Engineer: The target is a thermonuclease family protein from Pseudomonadota: MVSVHDGDTLTVLVERRQVKVRLADIDAPELGQPFGRNSRQSLSDLCFGKPAALEVRGKDRYKRTIAQVTCAGTDANAEQVRRGYAWTFTRYAPADSPLFAIQYEARAARRGLWAGTSPVPPWDWRRNGRNRVAQVKPREE

The starting binder is a nanobody: QLQLVESGGGLVQAGGSMRLSCAASRNITDYVVGWHRQAPGKQRELVAKIFGDFINYADSVKGRFTISRDNTKNTVYLQMNSLKVEDTAVYYCAAVNVYTGGLYWGQGTQVTVSS

Modelled complex:
């Protein structure tokens, strides 16, 4: 049985053991951030109560398994980006990742989080919430 | 600010070819750049997009259209071959910054394919 924590984090059962999984290469809005609850709902719609297949990429410093996740045959990592419920995580995603083109499509179509004005990347939201980083400009010059 | 200027549109007979250009006001390495089109009374649709070596096409244009980029000129091209009347539209260039999500549109260039 799959449990969904937020838009990029879920728990799967592997032979009766719970494994906390972080979806690789994407970054979903925080639960307190605009579209955070919508992003969690989207991952739940894709994965809750469905079989999940993991392609494990490693572990993070929080002991979560980092993986590509397929739920009932659907690529959950890509679908969260395609629906506009996660960003491609530029810090970790390879430069040749297809996720950048998928994000473009979601942005251009104003899907999900892209329907709002001036979306803030989750990595900037986390930094601003901690007051540890100089102000980040919302657009590149 | 990123500014995009399309050029190369015009009138062409069915079966013909045309190349569109999208000139950017600055380096576009950190942008996904795409071509969109909008026919009268229809929704705007994605035609092709490029980021680095990654390229995607809409099914309706595969094998006929080629997107390419010249980073030394900050320009993205759309080579359109075997043109059909249904390719008639205003073609728009767009770019999305991969770090900020910032979206920028050009003004569009008209492509008209006559039978």
């Amino acid at each position: 049985m799959v449990s969904v924590h937020d838009g990029d984090t879920l728990t799967v059962l592997v032979e009766r053991r719970q494994v906390k999984v972080r979806l690789a290469d994407i970054d979903a809005p925080e639960l307190g951030q605009p579209f955070g609850r919508n992003s969690r709902q989207s991952l739940s719609d894709l994965c809750f109560g469905k079989p999940a297949a993991l392609e494990v990429r490693g572990k993070d410093r929080y002991k979560r398994t980092i993986a590509q996740v397929t739920c009932a045959g659907t690529d959950a990592n890509a679908e969260q980006v395609r629906r506009g419920y996660a960003w491609t995580f530029t810090r970790y995603a390879p430069a040749d990742s297809p996720l950048f083109a998928i994000q473009y499509e979601a942005r251009a179509a104003r899907r999900g989080l892209w329907a709002g004005t001036s979306p803030v990347p989750p990595w900037d939201w986390r930094r601003n919430g901690r007051n540890r980083v100089a102000q980040v400009k919302p657009r590149e010059e | 600010q990123l500014q995009l200027v399309e050029s190369g549109g015009g009138l062409v007979q069915a079966g013909g070819s045309m190349r569109l250009s999208c000139a950017a006001s600055r380096n576009i390495t950190d942008y996904v750049v795409g071509w969109h089109r909008q026919a009268p009374g229809k929704q705007r649709e994605l035609v092709a997009k490029i980021f680095g070596d990654f390229i995607n096409y809409a099914d309706s244009v595969k094998g006929r259209f080629t997107i390419s980029r010249d980073n030394t000129k900050n320009t993205v091209y759309l080579q359109m071959n075997s043109l059909k009347v249904e390719d008639t539209a205003v073609y728009y260039c767009a770019a999305v910054n991969v770090y900020t999500g910032g979206l920028y549109w050009g003004q569009g260039t008209q492509v008209t394919v006559s039978s």

Where do they meet?

Analyst: Mainly along a target helix. Numbering each chain sequentially, without an antibody scheme, binder V32, H36, K49 and V96 surround target Y104, which hydrogen-bonds to binder H36 and the backbones of G34 and A94. Binder F51 rests on target F100, while binder V96, G101 and L103 meet target R107. Every structure and outcome here is a computed prediction, with no lab measurement behind it.

Engineer: Any binding penalty from F54→K in the binder's CDR2?

Analyst: None; it's a predicted bonus, and it carries forward. Phenylalanine lies against target P98 and A101, whereas lysine reaches target D96. A positive charge plausibly suits that acidic neighbour, though no salt bridge appears. Binder A94 loses its hydrogen bond.

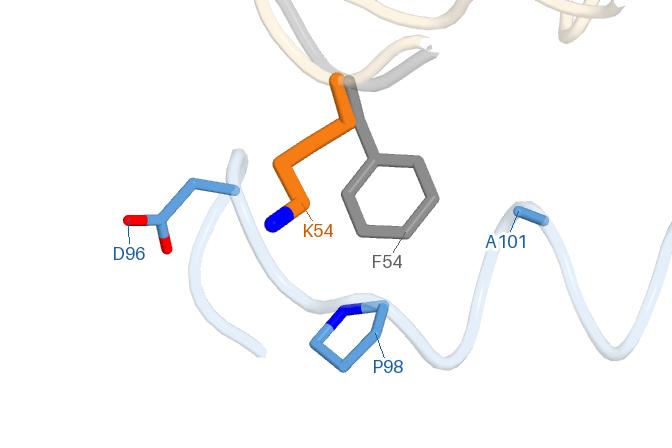
F54→K near target D96, P98 and A101, with the old side chain gray, the new one orange and target residues blue. The close-ups each come from a single predicted structure, whose polar contacts are dashed; the text follows the consensus of the predictions, so the two can differ.

Engineer: Suppose someone swaps in G101→S, in CDR3. Is that an upgrade?

Analyst: No, a large predicted downgrade. Serine keeps the backbone hydrogen bond to target R107, adds one to Q103 and touches W87 and W114. Binder A94 even regains its bond. These contacts don't explain the drop; perhaps the loop needs glycine's flexibility.

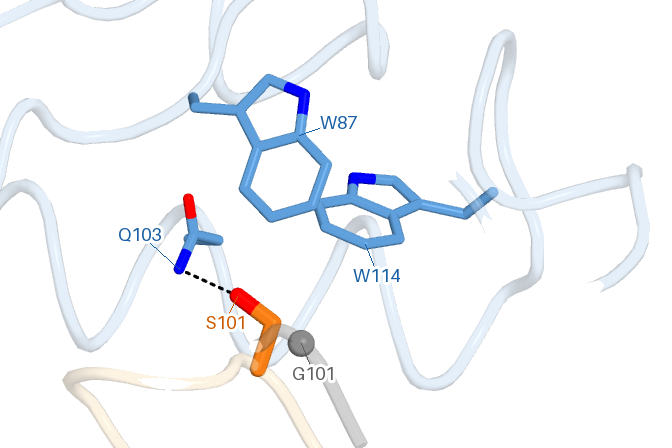
G101→S with target W87, Q103 and W114.

Engineer: Rate N56→W, in CDR2, as positive, negative or null for affinity.

Analyst: Negative, as modelled. Asparagine grazes target A101, and tryptophan finds no lasting contact, so its bulk apparently buys nothing.

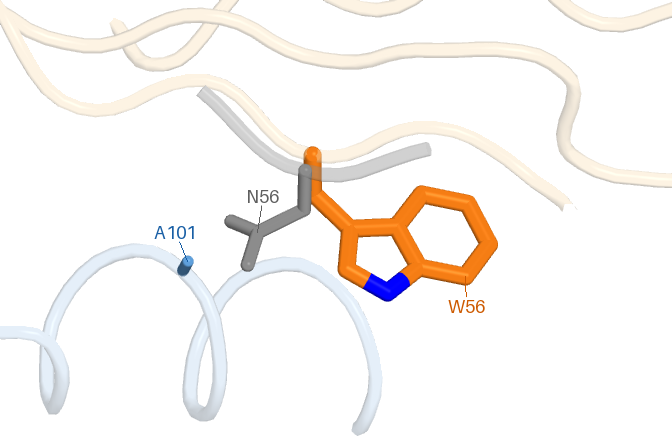
N56→W with target A101.

Engineer: Would F51→L in CDR2 with V96→W in CDR3 help or hurt the interaction?

Analyst: Hurt badly, in the prediction. F51 normally contacts target F100, and V96 contacts target Y104 and R107, but this variant can't be placed reliably. Losing an aromatic ring or crowding the helix could be responsible; the pair doesn't tell us which.

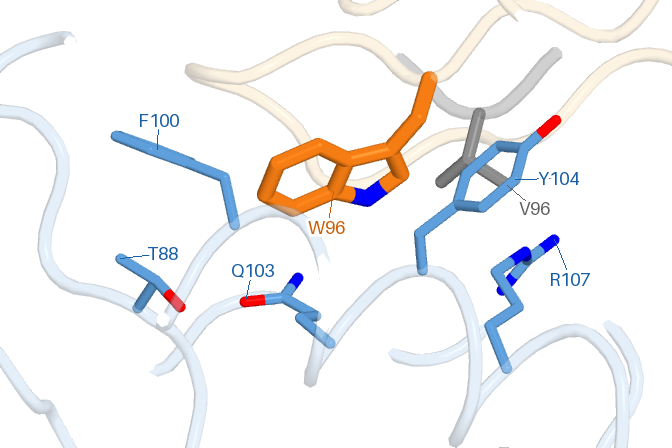
V96→W with target T88, F100, Q103, Y104 and R107.

Engineer: Any penalty from I28→L in CDR1 together with the reversion K54→F?

Analyst: Yes, a predicted penalty. Position 28 has no stable target contact either way. Phenylalanine still touches target D96, but binder K49 loses a contact with target E105. That fits a preference for a polar residue at 54, although the two mutations aren't separated.

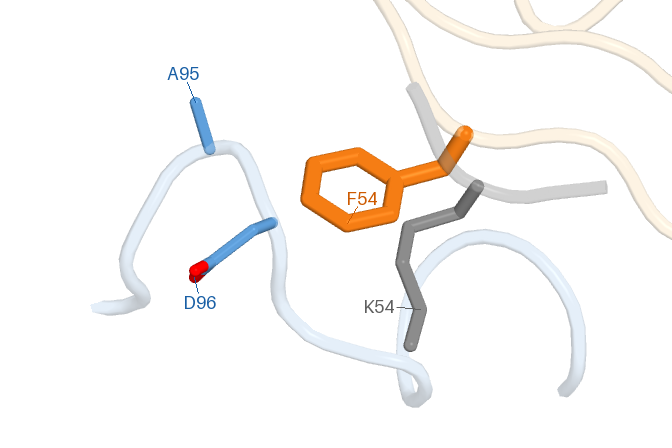
K54→F with target A95 and D96.

Engineer: Would G101→L plus L103→K, both in CDR3, be an upgrade?

Analyst: No, a steep computed downgrade. Both original residues engage target R107, through the backbone and by packing respectively, and the variant has no trustworthy docking arrangement. Leucine may crowd the loop, or lysine may repel the arginine.

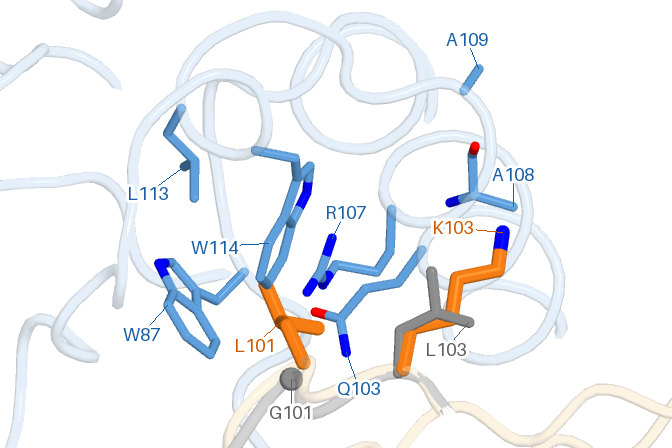
G101→L and L103→K, laid onto the earlier design's pose, with target residues including W87, Q103, R107 and W114.

Engineer: How do you rate G52→F in CDR2 with V98→I in CDR3?

Analyst: Positive for predicted affinity, and both join the best design so far. Phenylalanine reaches target A95, where glycine has no regular partner. Isoleucine keeps valine's contacts with target T90 and F100. Either could help by burying more nonpolar surface.

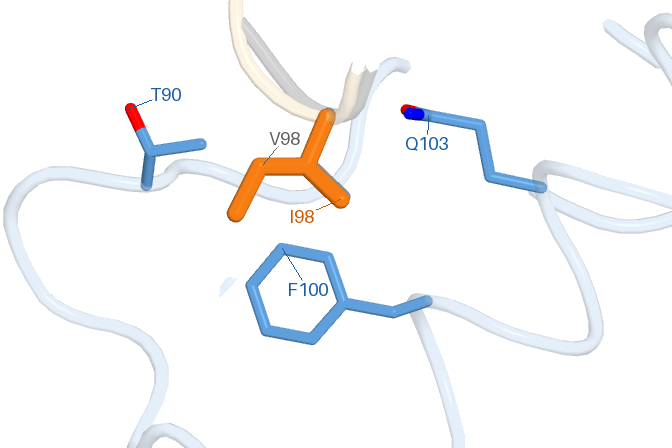
V98→I with target T90, F100 and Q103.

Engineer: Does F51→G alone help or hurt?

Analyst: It's predicted to hurt severely. The ring that lies against target F100 disappears, and the binder's placement becomes uncertain. That suggests the aromatic pairing is an anchor, though glycine might also loosen CDR2.

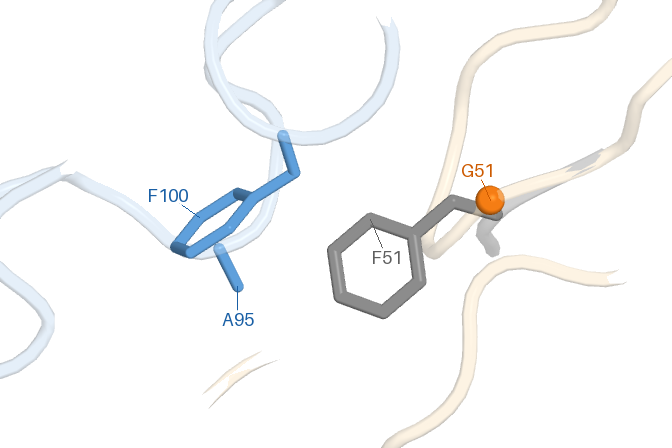
F51→G, laid onto the earlier design's pose, with target A95 and F100.

Engineer: Any binding cost from G34→S in CDR1?

Analyst: Yes, a heavy one is expected. Glycine's backbone hydrogen-bonds to target Y104, and with serine no dependable complex emerges. There may be no room for even a small side chain where that tyrosine sits.

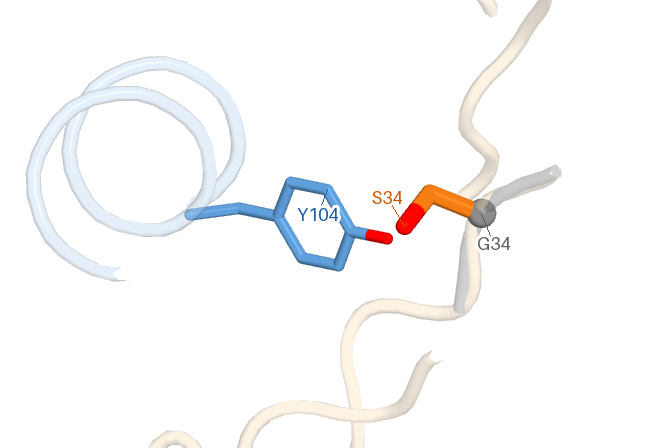
G34→S, laid onto the earlier design's pose, with target Y104.

Engineer: Suppose V32→L goes into CDR1. An upgrade?

Analyst: No, a major predicted downgrade. Valine touches both target F100 and Y104, while the leucine variant has no convincing fit. Both are hydrophobic, so length or shape is the likely problem.

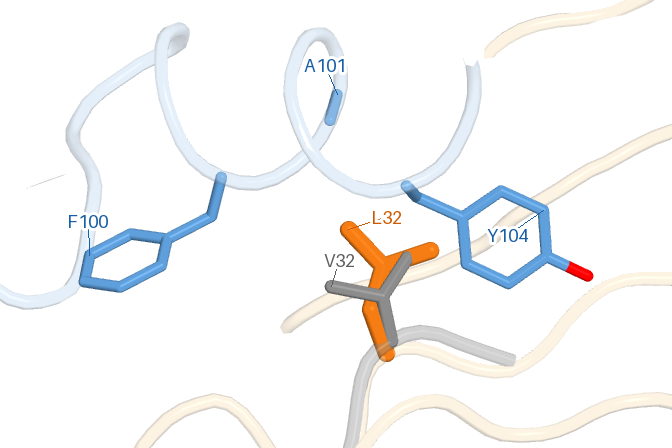
V32→L with target F100, A101 and Y104.

Engineer: Is V96→F positive, negative or null?

Analyst: Strongly negative, as computed. Phenylalanine keeps valine's contacts with target Y104 and R107 and adds Q103 and W114. Binder F52 gains target D96, and binder L103 gains target Y104 and A108, but binder K54 loses D96. The ring may force a less favorable seating, so extra contacts needn't mean a better design.

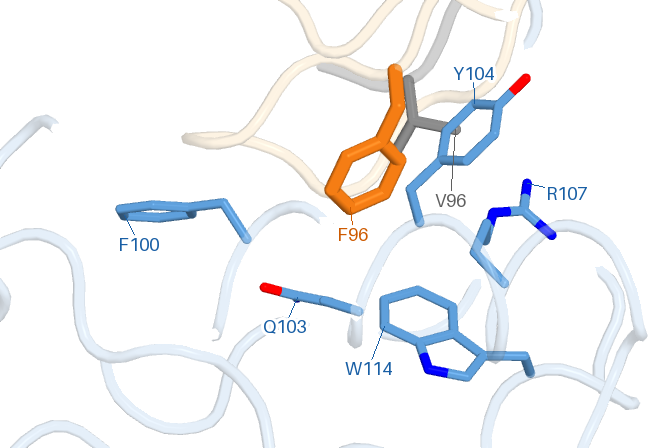
V96→F with target F100, Q103, Y104, R107 and W114.

Engineer: Would I55→T in CDR2 help or hurt?

Analyst: Help, by the prediction, so it's kept. Neither residue consistently touches the target, which leaves the gain unexplained by contacts. Threonine is more polar and might suit the loop's surroundings.

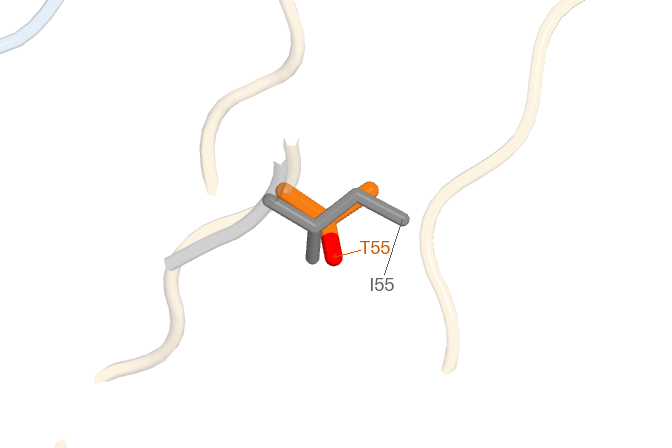
I55→T, with no target residue close enough to draw.

Engineer: Any penalty from K54→N?

Analyst: None predicted, and no bonus either, so lysine stays. Asparagine replaces packing against target D96 with a hydrogen bond to its backbone. A positive charge therefore seems optional here.

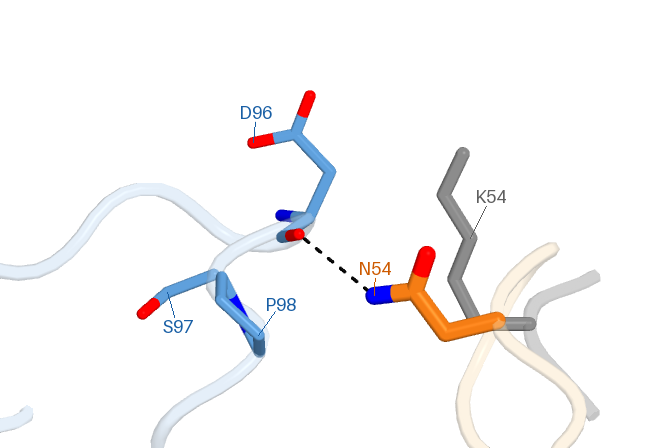
K54→N with target D96, S97 and P98.

Engineer: Suppose V32→I comes in with G101→Q. Is that an upgrade?

Analyst: No, a big modelled downgrade. Isoleucine retains target F100 and Y104. Glutamine keeps the backbone bond to target R107, bonds to Q103 and touches W87, T90 and W123. Contacts shift elsewhere: binder L46, F52 and I98 gain target Y104, D96 and A95 respectively, while binder K49, V96 and I98 lose target E105, R107 and T90. Added bulk at either position may displace the binder.

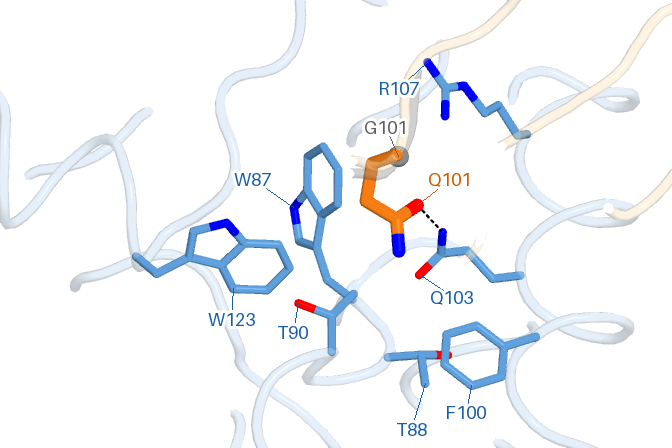
G101→Q, with the old binder laid onto the new pose, near target residues including W87, T90, Q103, R107 and W123.

Engineer: Rate Y31→S in CDR1 with D53→G in CDR2.

Analyst: Positive, according to the prediction, and both are kept. Neither position holds a target contact before or after, but binder F52 now also touches target D96. Removing a negative charge near that aspartate could help, as could subtle loop reshaping. Neither mutation can take sole credit.

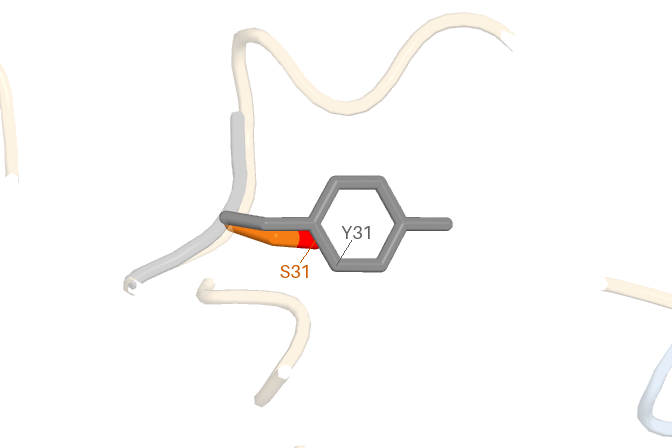
Y31→S, with no target residue near enough to show.

Engineer: Which design comes out best overall?

Analyst: The one combining Y31→S, G52→F, D53→G, F54→K, I55→T and V98→I. It is predicted to be far better than the start, with a confidently modelled interface: QLQLVESGGGLVQAGGSMRLSCAASRNITDSVVGWHRQAPGKQRELVAKIFFGKTNYADSVKGRFTISRDNTKNTVYLQMNSLKVEDTAVYYCAAVNIYTGGLYWGQGTQVTVSS

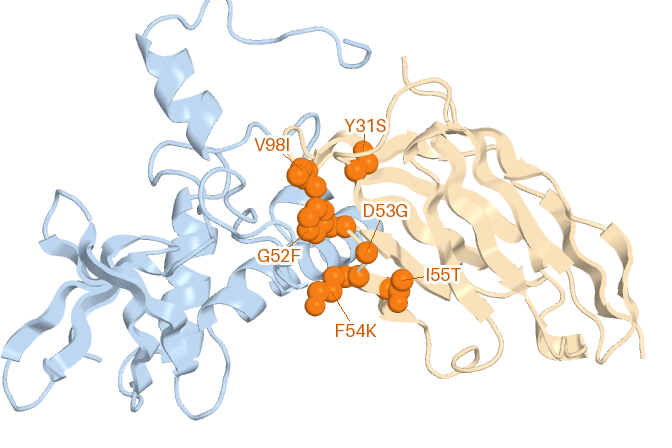
The whole final complex, with the target pale blue, the binder pale orange and side chains that differ from the start as orange spheres.

Engineer: So what does this target want from a binder?

Analyst: The predictions favor a close fit around target F100, Y104 and R107. On the binder, that means compact valines at 32 and 96, an aromatic F51, and glycines at 34 and 101 making backbone hydrogen bonds. Binder H36 bonds to target Y104 and binder K49 forms a salt bridge with target E105, though neither is varied here. Binder L103 supplies nonpolar packing against target R107.

The gains come around that core. The predictions favor lysine or asparagine at binder 54 beside target D96, the hydrophobic pair F52 and I98 against the target's loops, and T55 plus the pair S31 and G53 outside direct contact. They disfavor tryptophan at 56, stripping the ring from 51, and enlarging 32, 34, 96 or 101, even when the larger side chain adds contacts.